The target is a carbonic anhydrase from Candidatus Levybacteria, possibly one domain of it: MSGKAKIGETFFTSVGCMDGRVQKAVGEYASLLFGAEYPDTITRAGLDGAFAKEDIDPEVYEAIKAMIFVSVDKHSSYGIIVHGHEECAGNPVAHDQHKKDIKKSVETIKKMVTGRNIEVRGVYVRLNPRIKIEVVI

The starting binder is a nanobody, numbered straight along the chain as shown: QVQLVESGGGLVQAGGSLRLSCVVSGSGFDGARLGWYRQAPGKQRELVAAILPGGIEVYVDSVKGRFTISKDNAKKTVYLQMNSLKPEDTADYFCNLTRIRGGYLDVWGQGTQVTVSS

Every structure and every effect described here was computed; nobody has measured binding for any of these designs.

### Design 1: Gly55Asp

Changing Gly55 to Asp was predicted to strengthen binding, and the change was carried forward into the parent sequence. Residue 55 sits in CDR2, and neither the old Gly nor the new Asp made a steady contact with the target. Nearby, some contacts even disappeared: binder Pro53 no longer packed against target Leu32, the backbone of Gly54 lost its hydrogen bond to Glu28, and Ile56 let go of Ile131. The contacts therefore don't explain the gain.

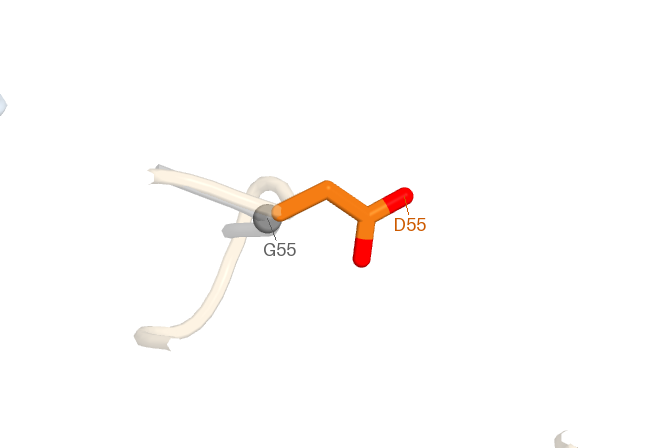
Close-up of Gly55Asp, with the old side chain in gray and the new one in orange; no target residue is close enough to be drawn. Dashes in these pictures mark polar contacts in a single prediction; the text goes by what most predictions agree on, which may be fewer bonds.

### Design 2: Arg101Pro

Replacing Arg101 with Pro left the predicted ranking about where it was, so the parent sequence kept its Arg. In that parent, Arg101 in CDR3 formed a salt bridge with target Glu28. Pro has no charge to offer and made no steady contact. However, binder Arg33 in CDR1 picked up a salt bridge with the same Glu28 and a hydrogen bond to Ser31, while Thr98 settled against Leu32. A likely reading is that one Arg stood in for the other.

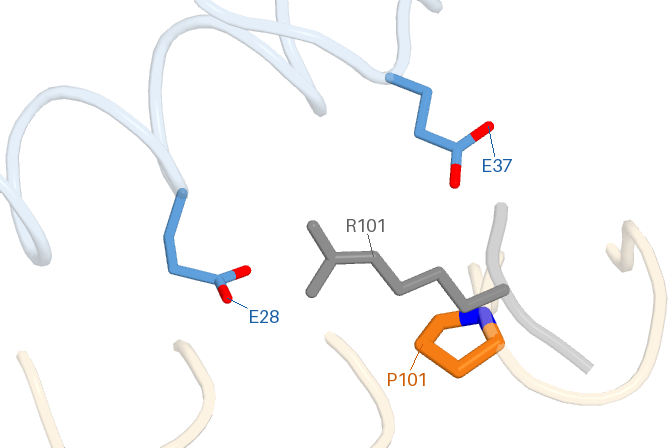
Close-up of Arg101Pro, with target residues Glu28 and Glu37.

### Design 3: Glu57Ser

With Glu57 changed to Ser, the design ranked far lower than the parent sequence and was dropped. Glu57, in CDR2, had paired its negative charge with target Arg130, while its backbone hydrogen-bonded with the backbone of Ile133. The Ser version gave no binding pose that the model was sure of, so its new contacts can't be read. Ser is short and uncharged, so losing the attraction to Arg130 may be part of the problem.

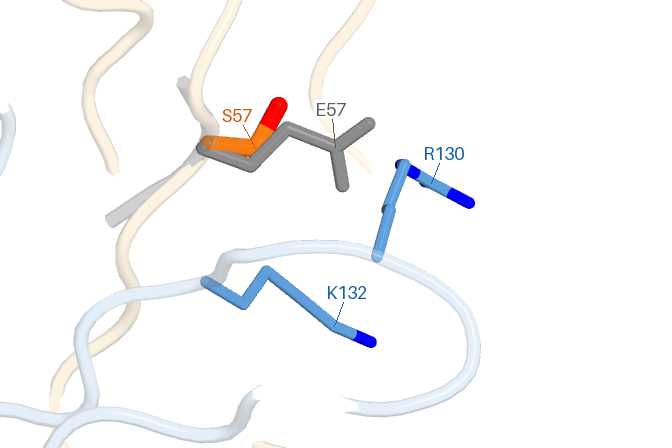
Close-up of Glu57Ser, laid onto the earlier design's pose, with target residues Arg130 and Lys132.

### Design 4: Ile56Gly with Arg101Asn

This design paired a CDR2 change, Ile56Gly, with a CDR3 change, Arg101Asn. Together they were predicted to weaken binding, and neither was kept. Ile56 had packed against target Ala25 and Ile133; Gly56 only grazed Ile131. Arg101 had bridged to Glu28, whereas Asn101 made just slight contact with Glu37. Two contacts appeared elsewhere, Leu52 against Ala25 and the Gly54 backbone hydrogen bond to Glu28, but they evidently didn't make up the difference. Losing a greasy side chain and a charge at once probably hurt, though this design can't say which mattered more.

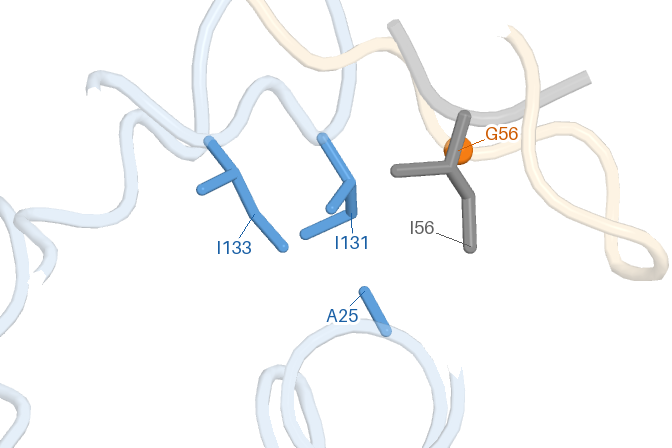
Close-up of the Ile56Gly change, with target residues Ala25, Ile131 and Ile133.

### Design 5: Glu57Tyr

Here Glu57 became Tyr, and the modelled interaction got much weaker; the parent sequence kept its Glu. The contacts at stake were the same as before: the salt bridge with target Arg130 and the backbone pairing with Ile133. Once again the model could not settle on a trustworthy pose. Tyr is large where Ser is small, but both lack the negative charge, which may be the shared fault.

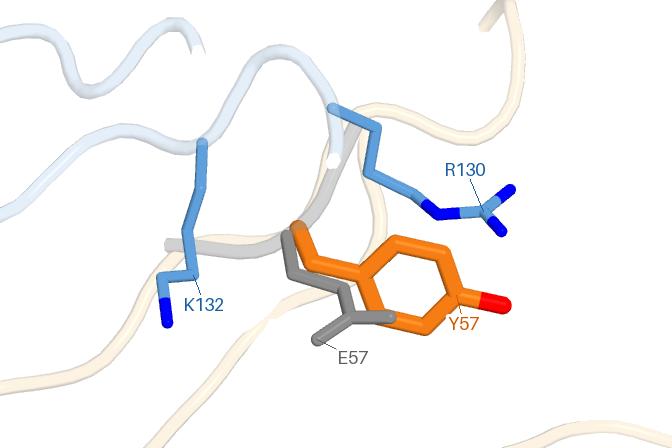
Close-up of Glu57Tyr, laid out with target residues Arg130 and Lys132.

### Design 6: Arg33Met

Swapping Arg33 for Met moved the design higher in the ranking, and Met33 joined the parent sequence. This CDR1 residue packed against target Leu32 both before and after, so the contact itself hardly changed. What changed was its character: Met is uncharged and greasy, which probably suits a leucine neighbor better than a charged Arg that had no partner in this pose.

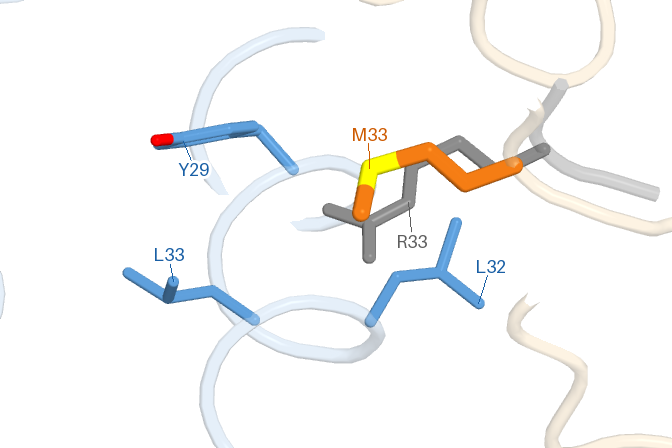
Close-up of Arg33Met, with target residues Tyr29, Leu32 and Leu33.

### Design 7: Leu52Tyr

Putting Tyr in place of Leu52 was predicted to weaken binding severely, and the change was rejected. Leu52, in CDR2, had packed against Glu28 and Tyr29 on a target helix. With Tyr there, no reliable pose came out. The new side chain is bulkier and carries a polar hydroxyl, so it may simply not fit the space that Leu filled.

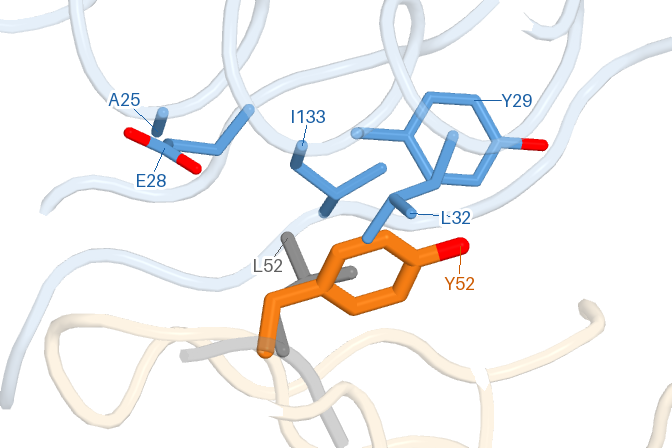
Close-up of Leu52Tyr, with target residues Ala25, Glu28, Tyr29, Leu32 and Ile133.

### Design 8: Tyr59Trp

Tyr59 became Trp, with essentially no shift in predicted binding, and the parent sequence stood. At this CDR2 position the steady contacts came from the backbone, which hydrogen-bonded with the backbones of target Ile133 and Val135. Both bonds survived the swap, which plausibly explains why one large aromatic side chain did as well as another.

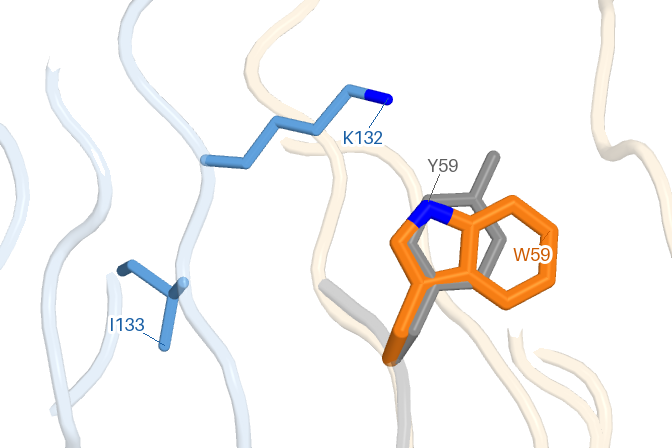
Close-up of Tyr59Trp, with target residues Lys132 and Ile133.

### Design 9: Tyr104Phe

Trimming the hydroxyl from Tyr104 to give Phe made no real difference to the ranking, and the change wasn't carried forward. Tyr104, in CDR3, had only a faint contact with target Gly35, and Phe104 had no steady one. With so little at stake, a neutral result is what one would expect.

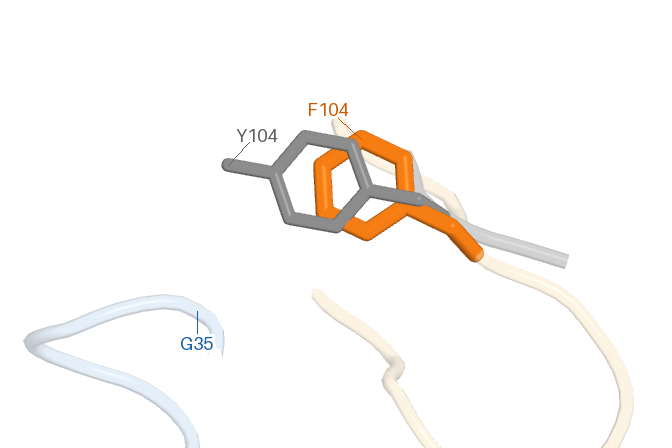
Close-up of Tyr104Phe, with target residue Gly35.

### Design 10: Gly54Ser

Changing Gly54 to Ser made the modelled interaction stronger, and Ser54 entered the parent sequence. Gly54, in CDR2, had no steady contact in the parent. Ser54 hydrogen-bonded to target Glu28 twice over, once through its backbone and once through its side chain. A small polar side chain beside an acidic residue is a sensible match, and probably the source of the gain.

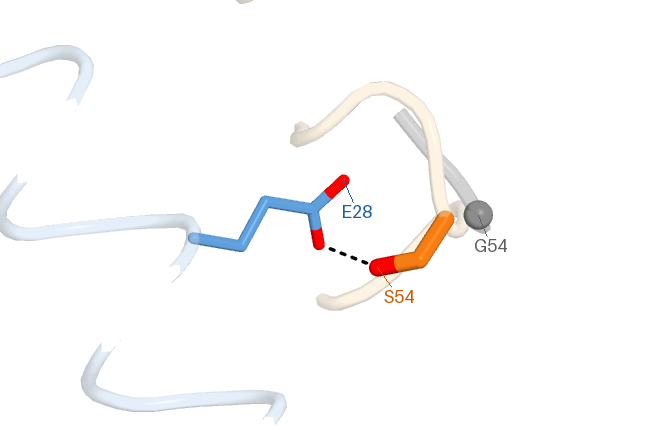
Close-up of Gly54Ser, with target residue Glu28.

### Design 11: Asp106Asn

Asp106 was changed to Asn, and predicted binding stayed level, so Asp remained. This residue lies toward the end of CDR3 and touched nothing steadily on the target in either form. Removing its negative charge therefore had no direct contact to disturb.

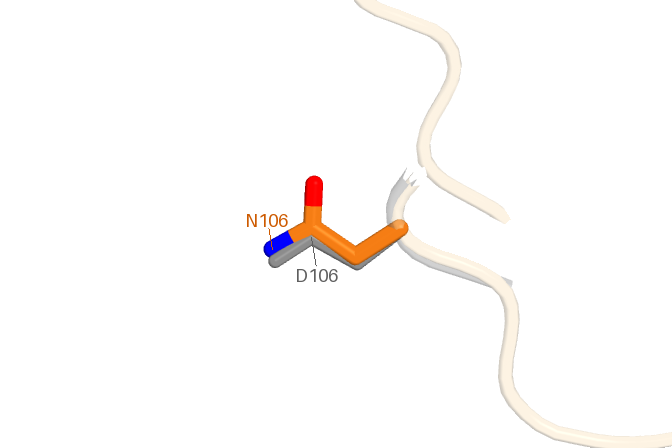
Close-up of Asp106Asn; no target residue is close enough to be drawn.

### Design 12: Tyr104Ser

Tyr104 was tried as Ser, a much smaller residue, and ranked about even with the parent sequence, which was left unchanged. The faint touch on target Gly35 vanished, as it had with Phe. Losing nearly the whole side chain without penalty suggests that Tyr104 contributed little here.

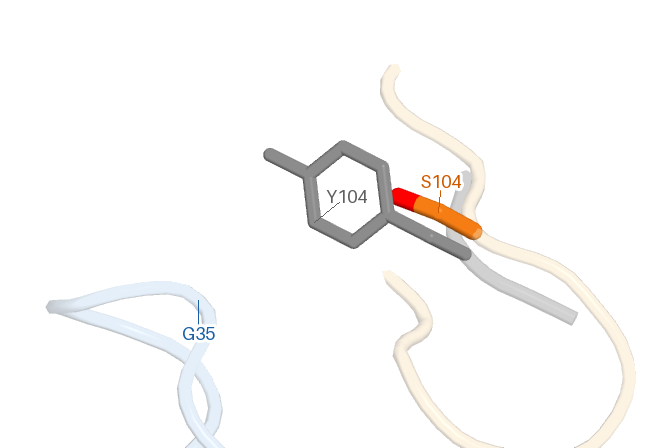
Close-up of Tyr104Ser, with target residue Gly35.

### Design 13: Val58Tyr

Val58Tyr sent the design far down the ranking, and Val was retained. In the parent sequence, Val58 in CDR2 packed against both Tyr29 and Ile133 of the target. The Tyr version yielded no dependable pose. Val is compact and Tyr is not, so crowding is the likeliest explanation.

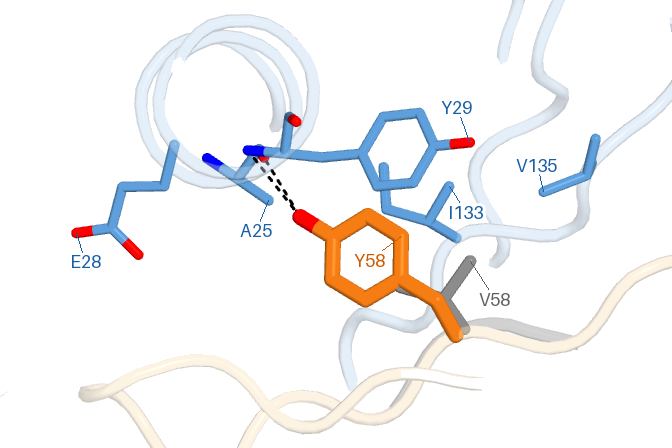
Close-up of Val58Tyr, with target residues Ala25, Glu28, Tyr29, Ile133 and Val135.

### Design 14: Gly103Pro with Tyr104Glu

Two neighboring CDR3 changes were made together, Gly103Pro and Tyr104Glu. The pair was predicted to strengthen binding, and both were carried forward. Neither Pro103 nor Glu104 contacted the target steadily. Instead, binder Arg101 gained a salt bridge with Glu37, while Thr98 lost its packing on Leu32. The new charge pair may account for the gain, perhaps because the loop was reshaped, but nothing here separates the effect of Pro from that of Glu.

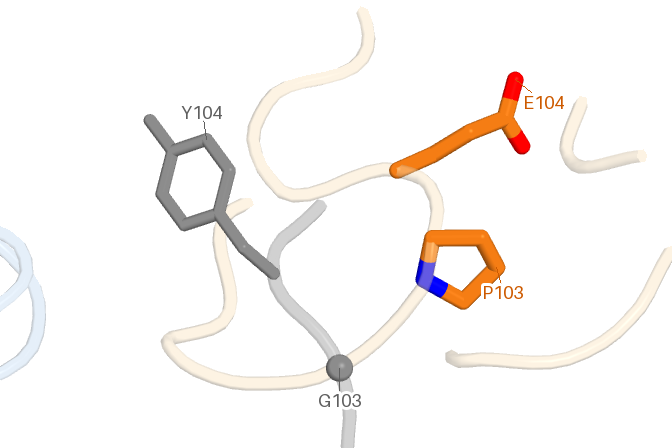
Close-up of Gly103Pro and Tyr104Glu, with the old binder laid onto the new pose; no target residue is close enough to be drawn.

### Design 15: Ile56Gly with Tyr59Trp

This design combined Ile56Gly and Tyr59Trp, both in CDR2, and the modelled interaction became far weaker; neither change was kept. Ile56 had packed on target Ala25, Ile131 and Ile133, and Gly56 held none of them. Trp59 kept its backbone bonds to Ile133 and Val135 and added packing on Lys132. Thr98 regained Leu32, while Asp61 lost its packing on Lys99. Because Tyr59Trp had been neutral alone in an earlier parent, the missing Ile side chain is the chief suspect, though not a proven one.

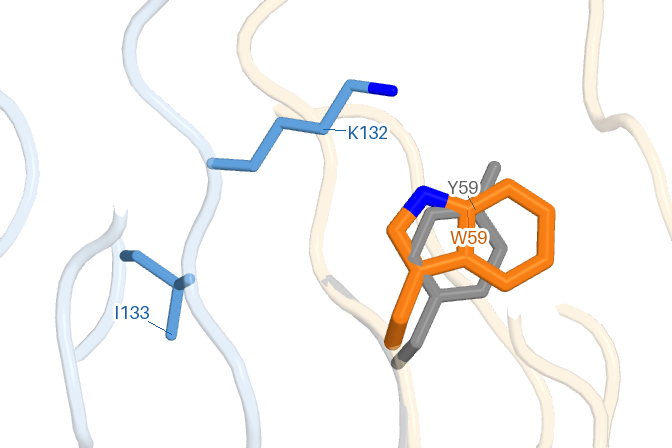
Close-up of the Tyr59Trp change, with target residues Lys132 and Ile133.

### Design 16: Tyr59Lys

Tyr59 was replaced by Lys, and the ranking barely moved; Tyr stayed in the parent sequence. The backbone bonds to Ile133 and Val135 held again, which probably explains the tolerance. Around them, Glu57 lost its salt bridge with target Arg130, Asp61 lost its packing on Lys99, and Lys64 was no longer uncomfortably close to Lys99. So losing the Glu57 salt bridge need not be ruinous by itself.

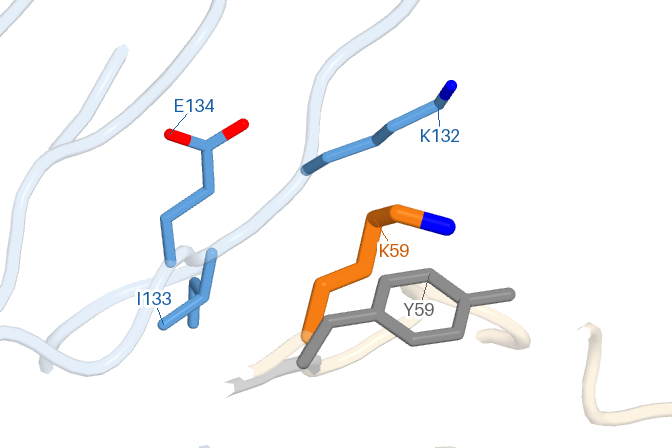
Close-up of Tyr59Lys, with target residues Lys132, Ile133 and Glu134.

### Design 17: Ile56Tyr

With Ile56 changed to Tyr, predicted binding came out about equal, and Ile was kept. Tyr56 packed against target Lys24, Ala25 and Ile131, giving up Ile133 but gaining Lys24. Asp61 also lost its packing on Lys99. The large aromatic ring seems to have replaced most of the surface that Ile covered.

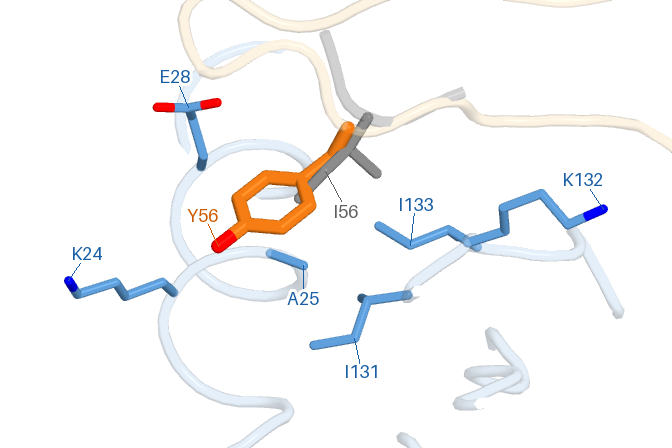
Close-up of Ile56Tyr, with target residues Lys24, Ala25, Glu28, Ile131, Lys132 and Ile133.

### Design 18: Ser54Gly

Ser54 was turned back into Gly, and this was predicted to weaken binding, so Ser stayed. Gly54 still hydrogen-bonded to target Glu28 through its backbone, but the side-chain bond was gone. Asp61 also lost its packing on Lys99. The result mirrors the earlier Gly54Ser gain and points to the Ser side chain as useful.

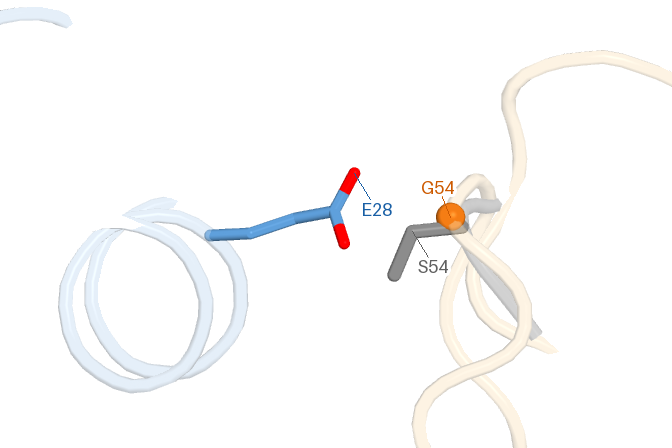
Close-up of Ser54Gly, with target residue Glu28.

### The best design and what this target wants

The best design was the one that added Gly103Pro and Tyr104Glu to Gly55Asp, Arg33Met and Gly54Ser. It ranked far higher than the starting binder: QVQLVESGGGLVQAGGSLRLSCVVSGSGFDGAMLGWYRQAPGKQRELVAAILPSDIEVYVDSVKGRFTISKDNAKKTVYLQMNSLKPEDTADYFCNLTRIRGPELDVWGQGTQVTVSS

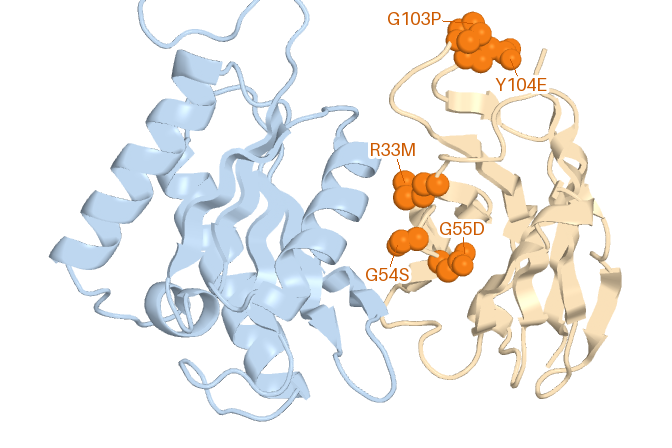
The whole final complex, with the target in pale blue, the binder in pale orange and the side chains that differ from the start as orange spheres.

The predictions favor a CDR2 that fits closely between a target helix (Ala25, Glu28, Tyr29, Leu32) and a strand (Lys132 to Val135). Positions 52 and 58 favor the compact, greasy Leu and Val already there; Tyr was strongly disfavored at both. Position 56 accepts Ile or Tyr, but Gly did poorly in both designs that had it, each time alongside another change. Position 54 favors Ser, whose side chain can reach Glu28.

Keep Glu at 57: Ser and Tyr both failed badly there, although the salt bridge with Arg130 may not be the whole reason. Position 59 works mainly through its backbone, so Tyr, Trp and Lys are all tolerated.

In CDR1, Met at 33 is favored over Arg beside Leu32. In CDR3, Arg101 can pair with Glu37, but its value is uncertain, since Pro cost nothing in an early parent. Pro103 and Glu104 helped as a pair only, as far as anyone can tell, and Asp55 helped for reasons the contacts don't show. Above all, avoid bulk at 52 and 58, and avoid emptying position 56.